# An antibody Fv against a Nitrosopumilus output domain-containing protein

The target, from an uncultured archaeon: MLPDINKVKKALVSLALEESLLEIGGSKLLHDVFRILYEKFQSYLPDCYDHPEYLRGVFSELDSGTADVFLESINEKLEEFAYQKPIGEFLLKISKIKCKVI

The starting Fv: VH: QVQLPESGPRLVKPSETLSLTCSVSGESITAENTSWTWIRQHPGKGLEWIGNIPSIDNIKYSPSLKTRLTISIDTSKNQFYLRLNSATAADTAVYYCARQKGSSSSSSGKSRLKAVWGQGTTVTVSS VL: DIVMTQSPLSLPVTPGEPASISCRSSQSQGLGRRSNDVDWYLQKPGQSPQLLIYLNSYRLSGVPDRFSGSGSGTYFTLKISRVEAEDVGVYYCMQADPNGRTFGQGTKVEIK

Structure prediction before any mutation:
Amino acid sequence: MLPDINKVKKALVSLALEESLLEIGGSKLLHDVFRILYEKFQSYLPDCYDHPEYLRGVFSELDSGTADVFLESINEKLEEFAYQKPIGEFLLKISKIKCKVI
Amino acid sequence: QVQLPESGPRLVKPSETLSLTCSVSGESITAENTSWTWIRQHPGKGLEWIGNIPSIDNIKYSPSLKTRLTISIDTSKNQFYLRLNSATAADTAVYYCARQKGSSSSSSGKSRLKAVWGQGTTVTVSS
Amino acid sequence: DIVMTQSPLSLPVTPGEPASISCRSSQSQGLGRRSNDVDWYLQKPGQSPQLLIYLNSYRLSGVPDRFSGSGSGTYFTLKISRVEAEDVGVYYCMQADPNGRTFGQGTKVEIK
């Protein structure tokens, strides 16, 4: 067993977020999201695992099409891990957050 | 205008608790897109980050101070606090509080971040 | 923990000439390949520190455009294209990660 399973889950989620943004809009989109998180929450991409509400700020700043693709990409990248309760709960939370923003 | 006076005892005995208050005037401490920070500067040395409040639910602490450190907020008094237990001479420093405020707009080309710092308060830990 | 190493530690300048300060991080990218951008602070003589630049290159409101920042990975640079007398003070880089924030030792800029 891994000694810090929550650290691994945080890393998985953070990687999914980063890879999604890079695939959608490259370094420019990734840095735009860094700027949103920094300016609104003084926070960084990995913090979204423990604070999924920070993604409300991200979704509201992105155009609607980009935000849709971002959520879809996150779901796809974490799909195989969604059986783990904390990951499944994270995915559910961000879907609800996105629905309320849009 | 936002002002951030720091206050608290200037002399603290070793092993006692160092306690400081940052009083926020000109703005609510619960304002959106706003983060509150403690930084200190040791005599003749550079800056050291102590901790900050990026949001009311998310307080971050310096790993080296974390076991002795509490940062808290009182929204009714519009103040935030620094409490450092088991003070030693190594805690002698000028302590600053600071606020950073962003915009909800993503306008390009110009910075949307604003920053305000307190004047600093010197705390000496000595017998 | 990150260690931020600044160079030079002391930088005597002549007004009107360029100046350059470097900052190196002991850590590369963390988990998730995130770029570890830096912020730059200035503490003028007798004043509180002030944020100049965040996320490598964004200037705060009121910061002159003669200040520019750049870098990636573990190496970052602050440049002043034409130093003015009001630019004297101690410059600090700072890098943040999810666990904390670390300042460099400072670079004292002063007139020759």
């Amino acid at each position: 067993m891994l000694p810090d399973i929550n650290k691994v889950k945080k890393a998985l989620v953070s990687l999914a977020l980063e890879e999604s943004l890079l695939e959608i809009g490259g370094s420019k989109l990734l840095h735009d999201v860094f700027r949103i998180l920094y300016e609104k929450f003084q926070s960084y991409l990995p913090d979204c695992y423990d604070h999924p509400e920070y993604l409300r700020g991200v979704f509201s700043e992105l155009d609607s099409g980009t935000a849709d693709v971002f959520l879809e990409s996150i779901n796809e990248k974490l799909e195989e891990f969604a059986y783990q309760k904390p990951i499944g709960e994270f995915l559910l939370k961000i879907s609800k957050i996105k629905c309320k923003v849009i | 205008q936002v002002q951030l006076p720091e206050s608290g005892p200037r002399l603290v005995k070793p092993s006692e608790t160092l306690s400081l208050t940052c009083s926020v005037s000109g703005e609510s401490i619960t304002a959106e897109n706003t983060s509150w920070t403690w930084i200190r500067q040791h005599p003749g040395k550079g800056l050291e980050w102590i901790g900050n409040i990026p949001s009311i639910d998310n307080i971050k602490y310096s790993p080296s101070l974390k076991t002795r450190l509490t940062i808290s907020i009182d929204t009714s008094k519009n103040q935030f606090y620094l409490r450092l237990n088991s003070a030693t001479a190594a805690d002698t420093a000028v302590y600053y509080c600071a606020r950073q405020k962003g915009s909800s707009s993503s306008s390009s080309g110009k910075s949307r971040l604003k920053a305000v710092w307190g004047q600093g308060t010197t705390v000496t830990v000595s017998s | 923990d990150i260690v931020m190493t600044q160079s030079p530690l002391s930088l005597p300048v002549t007004p009107g000439e360029p100046a350059s300060i470097s900052c190196r991080s002991s850590q590369s990218q963390g988990l998730g390949r995130r770029s570890n951008d830096v912020d730059w602070y200035l503490q003028k003589p007798g004043q509180s520190p002030q944020l100049l630049i965040y996320l490598n290159s964004y200037r705060l409101s009121g910061v002159p455009d003669r200040f520019s920042g750049s870098g990636s990975g573990t190496y970052f640079t602050l440049k002043i294209s034409r130093v003015e007398a009001e630019d004297v003070g101690v410059y600090y880089c700072m890098q943040a990660d999810p666990n904390g924030r670390t300042f460099g030792q400072g670079t004292k800029v002063e007139i020759k």

Binder residues carry HC or LC for the heavy or light chain and are numbered sequentially along each. Residues without a prefix are the target's.

The site was largely helical. At the start, the LC met Phe34, Arg35, Tyr38, Glu39 and the loop residue Tyr44, while the HC reached Lys40, Gln42, Asp47, His51 and Tyr54. All structures and mutation effects were inferred from a model's predictions of the interface, and none was measured.

## Mutant 1: HC P54R and LC Y58W

This pair was predicted to be harmless but was not kept. In CDR-H2, HC Arg54 hydrogen-bonded to Gln42 and the Phe41 backbone, which proline had only grazed. LC Trp58 lay against Arg35, as tyrosine had. The pose shifted, exchanging contacts without net benefit.

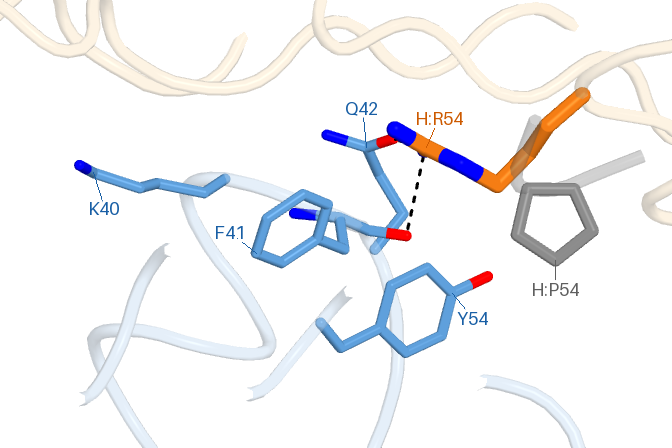
HC P54R near Phe41 and Gln42, with the old binder overlaid on the new pose (old side chain gray, new orange, target residues blue). Here and below, any dashes link polar atoms that lie close in one sampled model; the text counts only contacts that most of the models share.

## Mutant 2: LC L31Y and LC R34K

These CDR-L1 mutations were predicted to be harmful. LC Leu31 had rested on Ala11, and LC Arg34 had formed a backbone hydrogen bond with Glu18. The mutant had no reliable pose, leaving the cause unresolved.

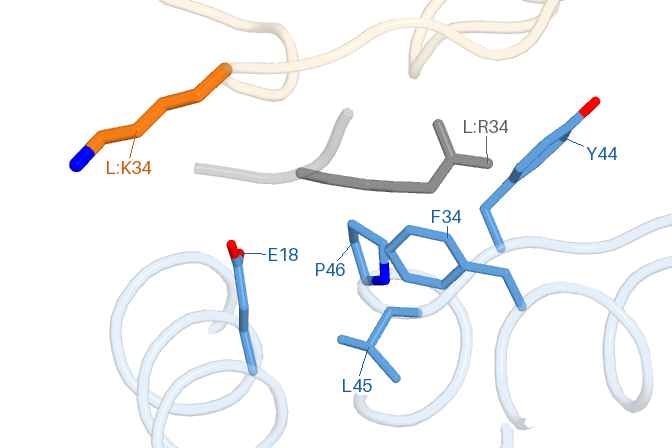
LC R34K near Glu18 and Phe34, overlaid on the earlier pose.

## Mutant 3: HC I56N

The prediction for HC I56N was harmful, and the complex became uncertain. The original CDR-H2 isoleucine had no consistent target contact, so lost contacts did not explain the result.

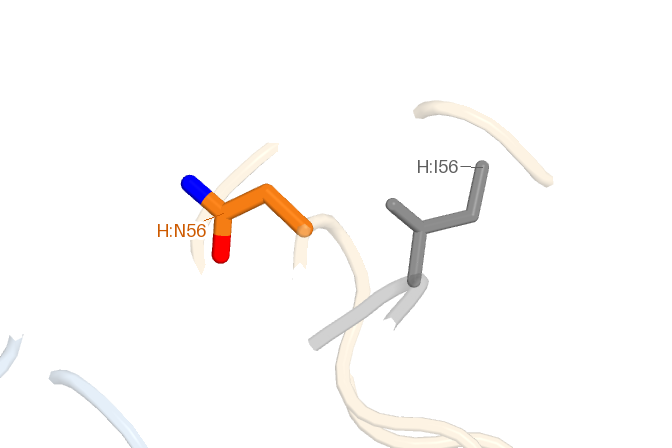
HC I56N, with no target residue close enough to draw.

## Mutant 4: HC Q100T and LC L55F

Both changes together were predicted to be tolerated, and the starting design stayed. In CDR-H3, HC Thr100 preserved glutamine's packing on Gln42. In CDR-L2, LC Phe55 lay against His31, Phe34 and Arg35, whereas leucine had met Arg35 and Tyr38.

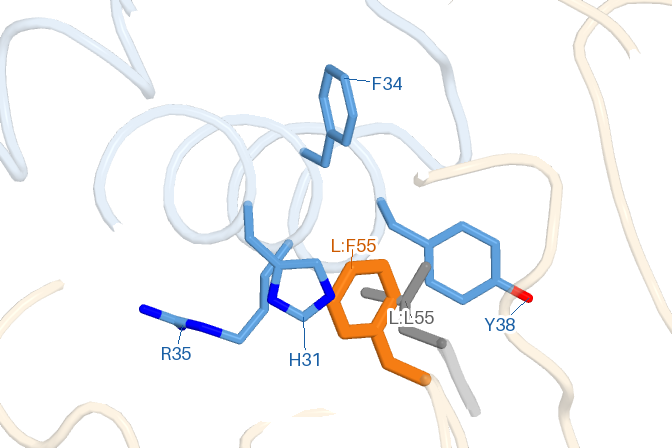
LC L55F beside His31, Phe34, Arg35 and Tyr38.

## Mutant 5: LC Y54K

This framework mutation was predicted to be severely damaging. LC Tyr54 had packed against Tyr38 and Glu39 and hydrogen-bonded to the latter. Lysine might have paired with the glutamate, yet no dependable pose emerged, suggesting that charge could not replace the ring and hydroxyl.

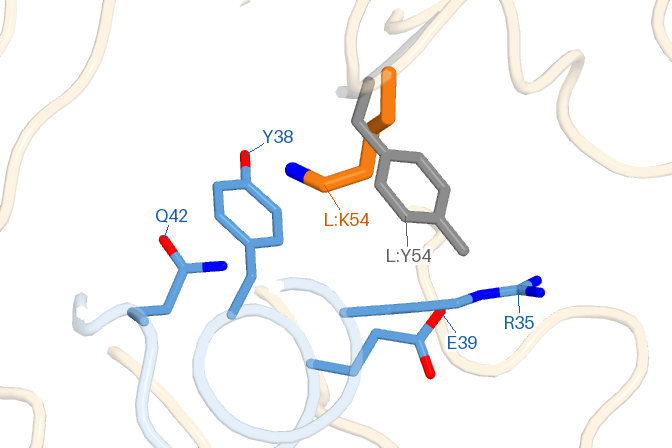
LC Y54K near Tyr38 and Glu39, overlaid on the earlier pose.

## Mutant 6: LC R34Y and LC D37F

These CDR-L1 substitutions were predicted to be advantageous and became the best design so far. LC Tyr34 retained the backbone hydrogen bond with Glu18 and added packing on Leu22, Leu30 and Phe34. LC Phe37 also met Phe34, where aspartate had merely brushed His31. Covering this nonpolar patch probably helped, although neither mutation was tested alone.

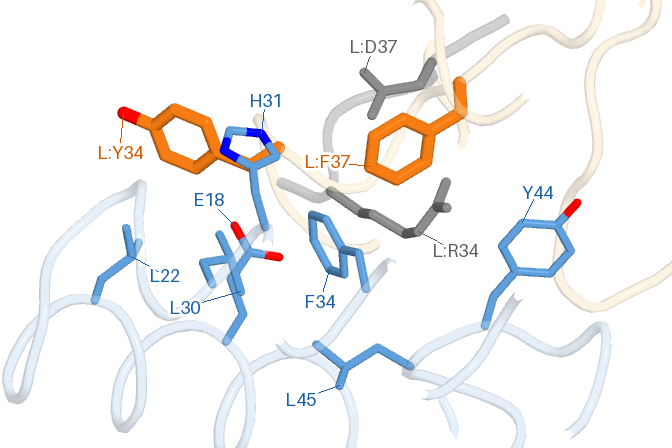
LC R34Y and LC D37F beside Glu18, Leu22, Leu30, His31 and Phe34.

## Mutant 7: HC G102D and LC S35L

The combination was predicted to be harmful. HC Gly102, in CDR-H3, had hydrogen-bonded to Glu39 backbone to backbone. Aspartate instead formed a salt bridge with Lys40 but placed its negative charge beside Glu39. LC Leu35 traded serine's hydrogen bond to Glu18 for packing on Phe34. Either exchange could have been costly.

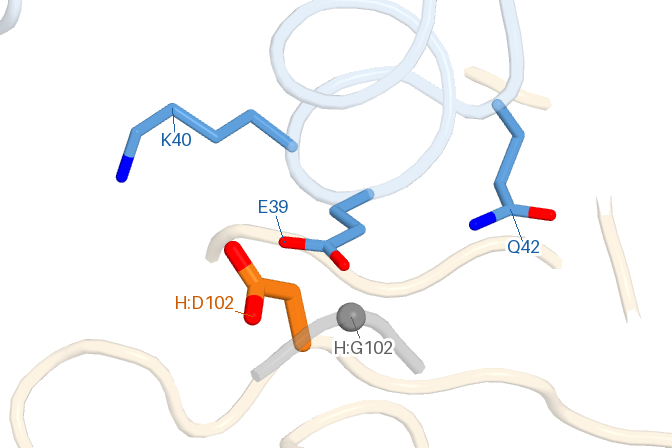
HC G102D near Glu39, Lys40 and Gln42.

## Mutant 8: HC G102M and LC-independent HC L113N

A harmful effect was predicted for this CDR-H3 pair. HC Met102 packed on Tyr38 and Glu39 without glycine's backbone bond, while HC Asn113 gave up leucine's contact with Tyr38. Both replacements of HC Gly102 lost that bond, hinting that glycine suited this close approach, but neither was isolated.

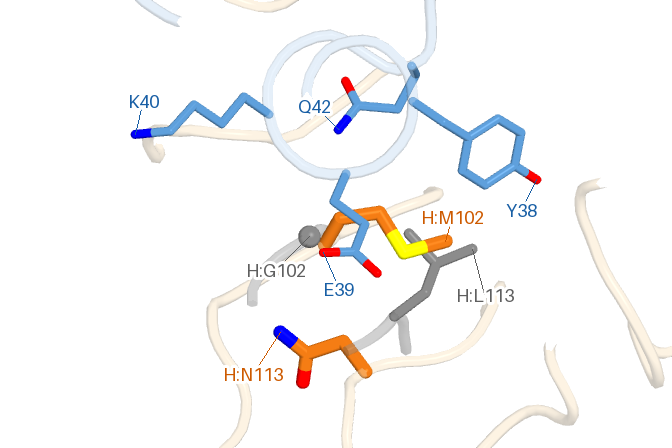
HC G102M and HC L113N near Tyr38 and Glu39.

## Mutant 9: LC Y54K and LC Y58L

Together these were predicted to be highly damaging. They removed the tyrosines that had covered Tyr38, Glu39 and Arg35, and no pose could be assigned with confidence. LC Y54K had been similarly damaging alone, so the leucine's role remained unknown.

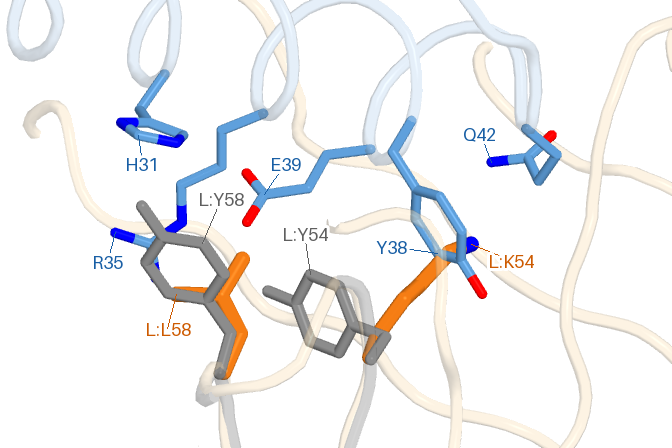
LC Y54K and LC Y58L near Arg35, Tyr38 and Glu39, overlaid on the earlier pose.

## Mutant 10: LC P98Q

This CDR-L3 mutation was predicted to be helpful and was carried forward. Glutamine packed on Pro46 just as proline had, and LC Tyr34 gained contact with His31. Releasing proline's backbone constraint may have let the loops settle, though the contacts gave little explanation.

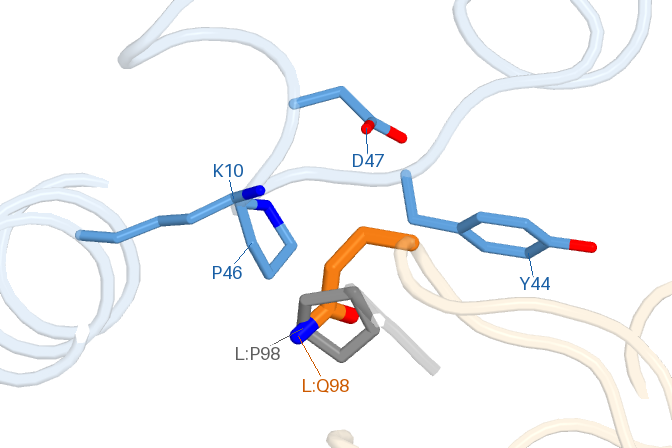
LC P98Q near Lys10, Tyr44, Pro46 and Asp47.

## Mutant 11: LC Y34V and LC L55R

The model predicted this pair to be very damaging and gave no trustworthy pose. LC Tyr34 had spanned the patch around Leu22, Leu30 and Phe34, while LC Leu55 had contacted Phe34, Arg35, Tyr38 and Tyr44. Valine may have been too short, and arginine may have been repelled by Arg35.

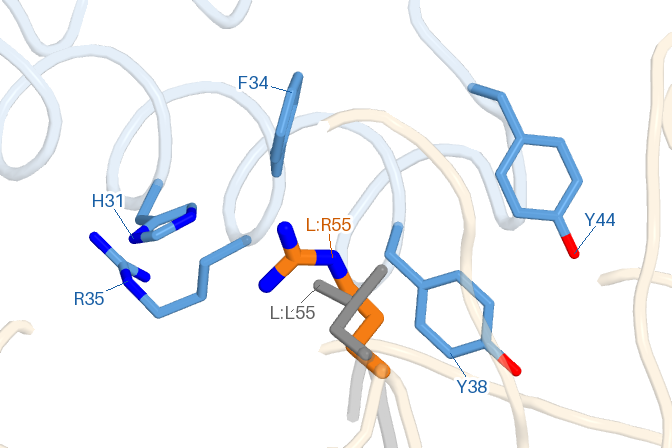
LC L55R near Phe34, Arg35, Tyr38 and Tyr44.

## Mutant 12: LC D97L

LC D97L was predicted to be strongly damaging, leaving the pose undefined. The aspartate had only skimmed Tyr44, so its target contacts could not account for this. It may have supported the shape of CDR-L3.

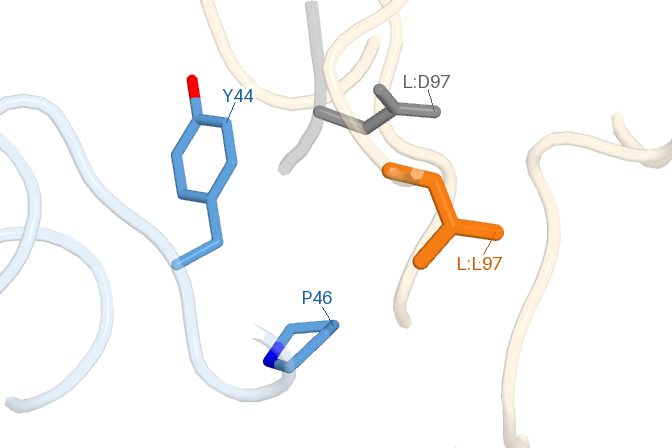
LC D97L near Tyr44 and Pro46.

## Mutant 13: HC S105Y and LC Y58S

These mutations were predicted to be harmless, and the best design so far stood. HC Tyr105, in CDR-H3, was as marginal to Glu61 as serine had been. LC Ser58 surrendered most of the packing on Arg35, suggesting that this CDR-L2 ring was dispensable here.

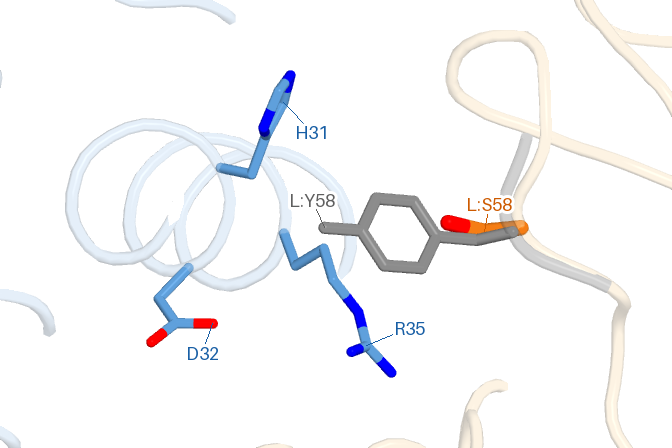
LC Y58S near His31, Asp32 and Arg35.

## Mutant 14: HC N58A and LC Y58F

Predicted to be tolerated, this pair was likewise not adopted. In CDR-H2, HC Ala58 still touched His51 but lost asparagine's hydrogen bonds to His51 and Tyr54. LC Phe58 maintained the packing on Arg35. Those hydrogen bonds apparently mattered little.

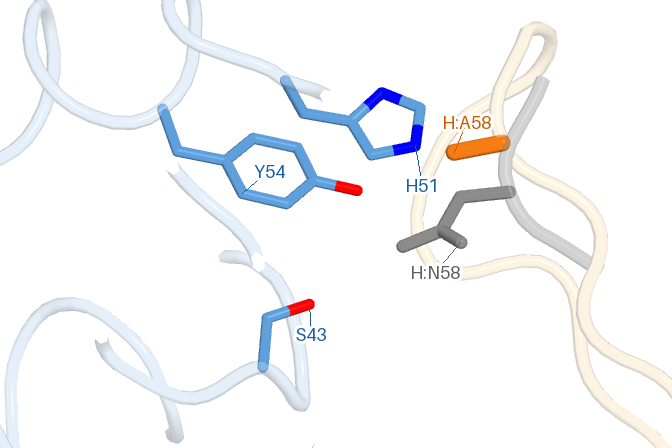
HC N58A near Ser43, His51 and Tyr54.

## Mutant 15: HC I56N and LC G32R

This combination was predicted to be helpful and became the best design so far. HC Asn56 only brushed His51 and Tyr54. In CDR-L1, LC Arg32 had no consistent contact, whereas glycine had grazed Leu15 and Glu18. The pose shifted: HC Asn33 gained a backbone hydrogen bond with Gln42, and HC Asp57 bonded to His51 while nearing the like-charged Asp47. HC Asn58 lost contacts with His51 and Tyr54. The benefit seemed indirect and dependent on context, since HC I56N alone had been harmful in the starting design.

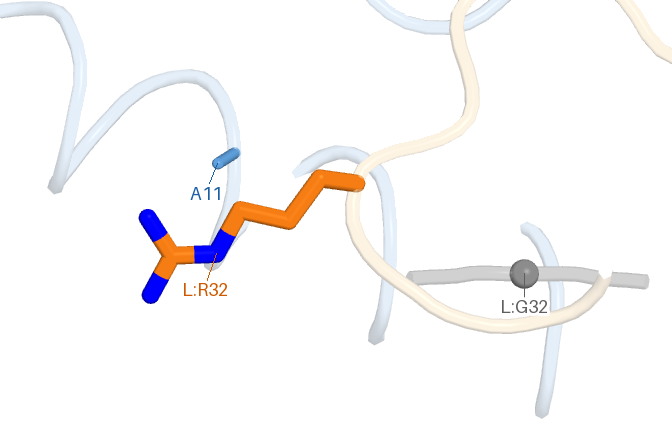
LC G32R near Ala11, with the old binder overlaid on the new pose.

## Mutant 16: HC S55R and HC Q100Y

The predicted effect was severely damaging. HC Arg55 made a backbone hydrogen bond with Tyr54, where serine had lacked a lasting contact. HC Tyr100 packed on Gln42 but lost glutamine's hydrogen bonds to Tyr38 and Gln42. The pose moved, separating HC Asp57 from His51. Because threonine had been tolerated at HC position 100 in an earlier pair, tyrosine's bulk was one possible cause.

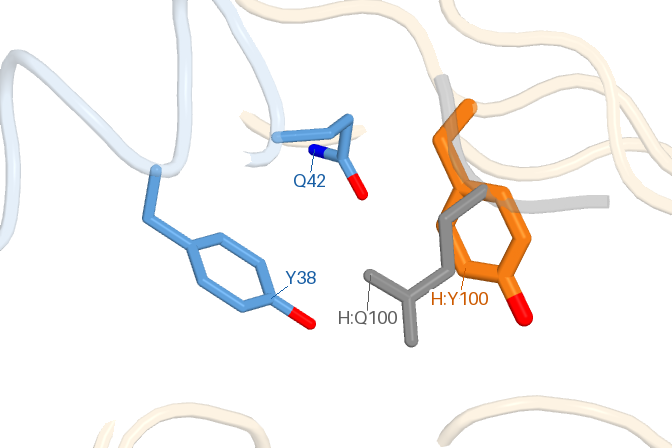
HC Q100Y beside Tyr38 and Gln42.

## Mutant 17: LC R32G and LC D97L

This pair was predicted to be very damaging, with no credible pose. Neither original residue had held a steady target contact. LC D97L had already been damaging alone, so the effect of restoring glycine could not be separated.

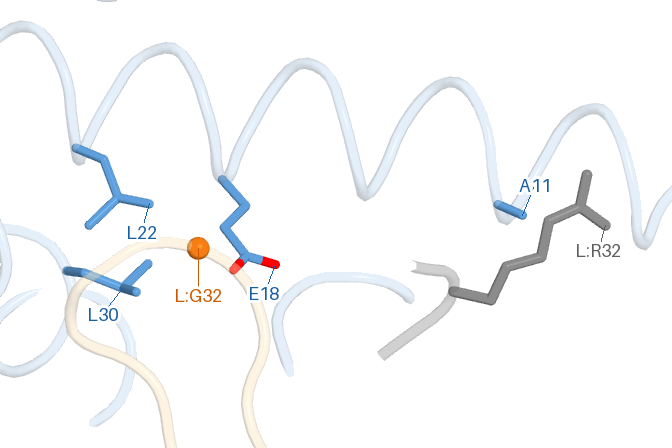
LC R32G near Ala11, Glu18, Leu22 and Leu30, overlaid on the earlier pose.

## The final design

Mutant 15 was best overall, with a confidently modelled interface predicted to be far better than the start. It carried HC I56N and LC G32R, R34Y, D37F and P98Q.

Its sequence: VH: QVQLPESGPRLVKPSETLSLTCSVSGESITAENTSWTWIRQHPGKGLEWIGNIPSNDNIKYSPSLKTRLTISIDTSKNQFYLRLNSATAADTAVYYCARQKGSSSSSSGKSRLKAVWGQGTTVTVSS VL: DIVMTQSPLSLPVTPGEPASISCRSSQSQGLRRYSNFVDWYLQKPGQSPQLLIYLNSYRLSGVPDRFSGSGSGTYFTLKISRVEAEDVGVYYCMQADQNGRTFGQGTKVEIK

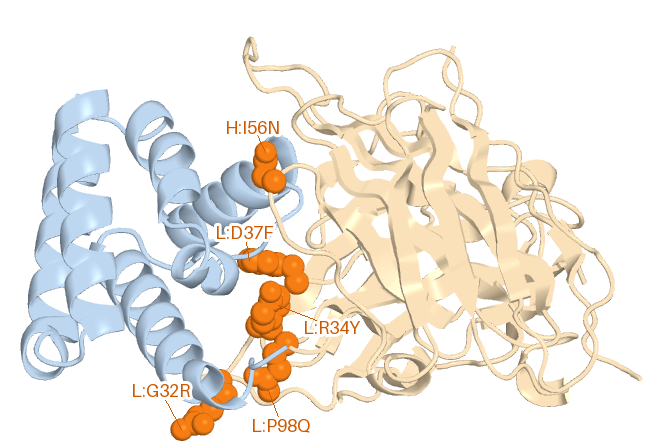
The final complex, with the target pale blue, the binder pale orange and the mutated side chains as orange spheres.

## What the target wanted

The predictions favored aromatic and nonpolar cover for the helix running from His31 to Glu39: LC Tyr54 on Tyr38 and Glu39, LC Leu55 on Phe34, Arg35 and Tyr38, LC Phe37 on His31 and Phe34, and HC Leu113 on Tyr38. LC Tyr34 finally lay against Tyr44, Pro46 and Asp47, away from its first patch.

Polar partners completed the modelled interface. HC Gln100 hydrogen-bonded to Tyr38 and Gln42, and LC Asp39 to Tyr38, while HC Lys60 and HC Arg112 formed salt bridges with Asp47 and Glu39. Glutamine was preferred to proline at LC position 98, and position 58 of either chain appeared permissive.

The clearest changes to avoid were lysine at LC position 54 and leucine at LC position 97. On the weaker evidence of paired mutations, the predictions also favored keeping HC Gly102 and LC Tyr34, and avoiding arginine at LC position 55 and tyrosine at HC position 100.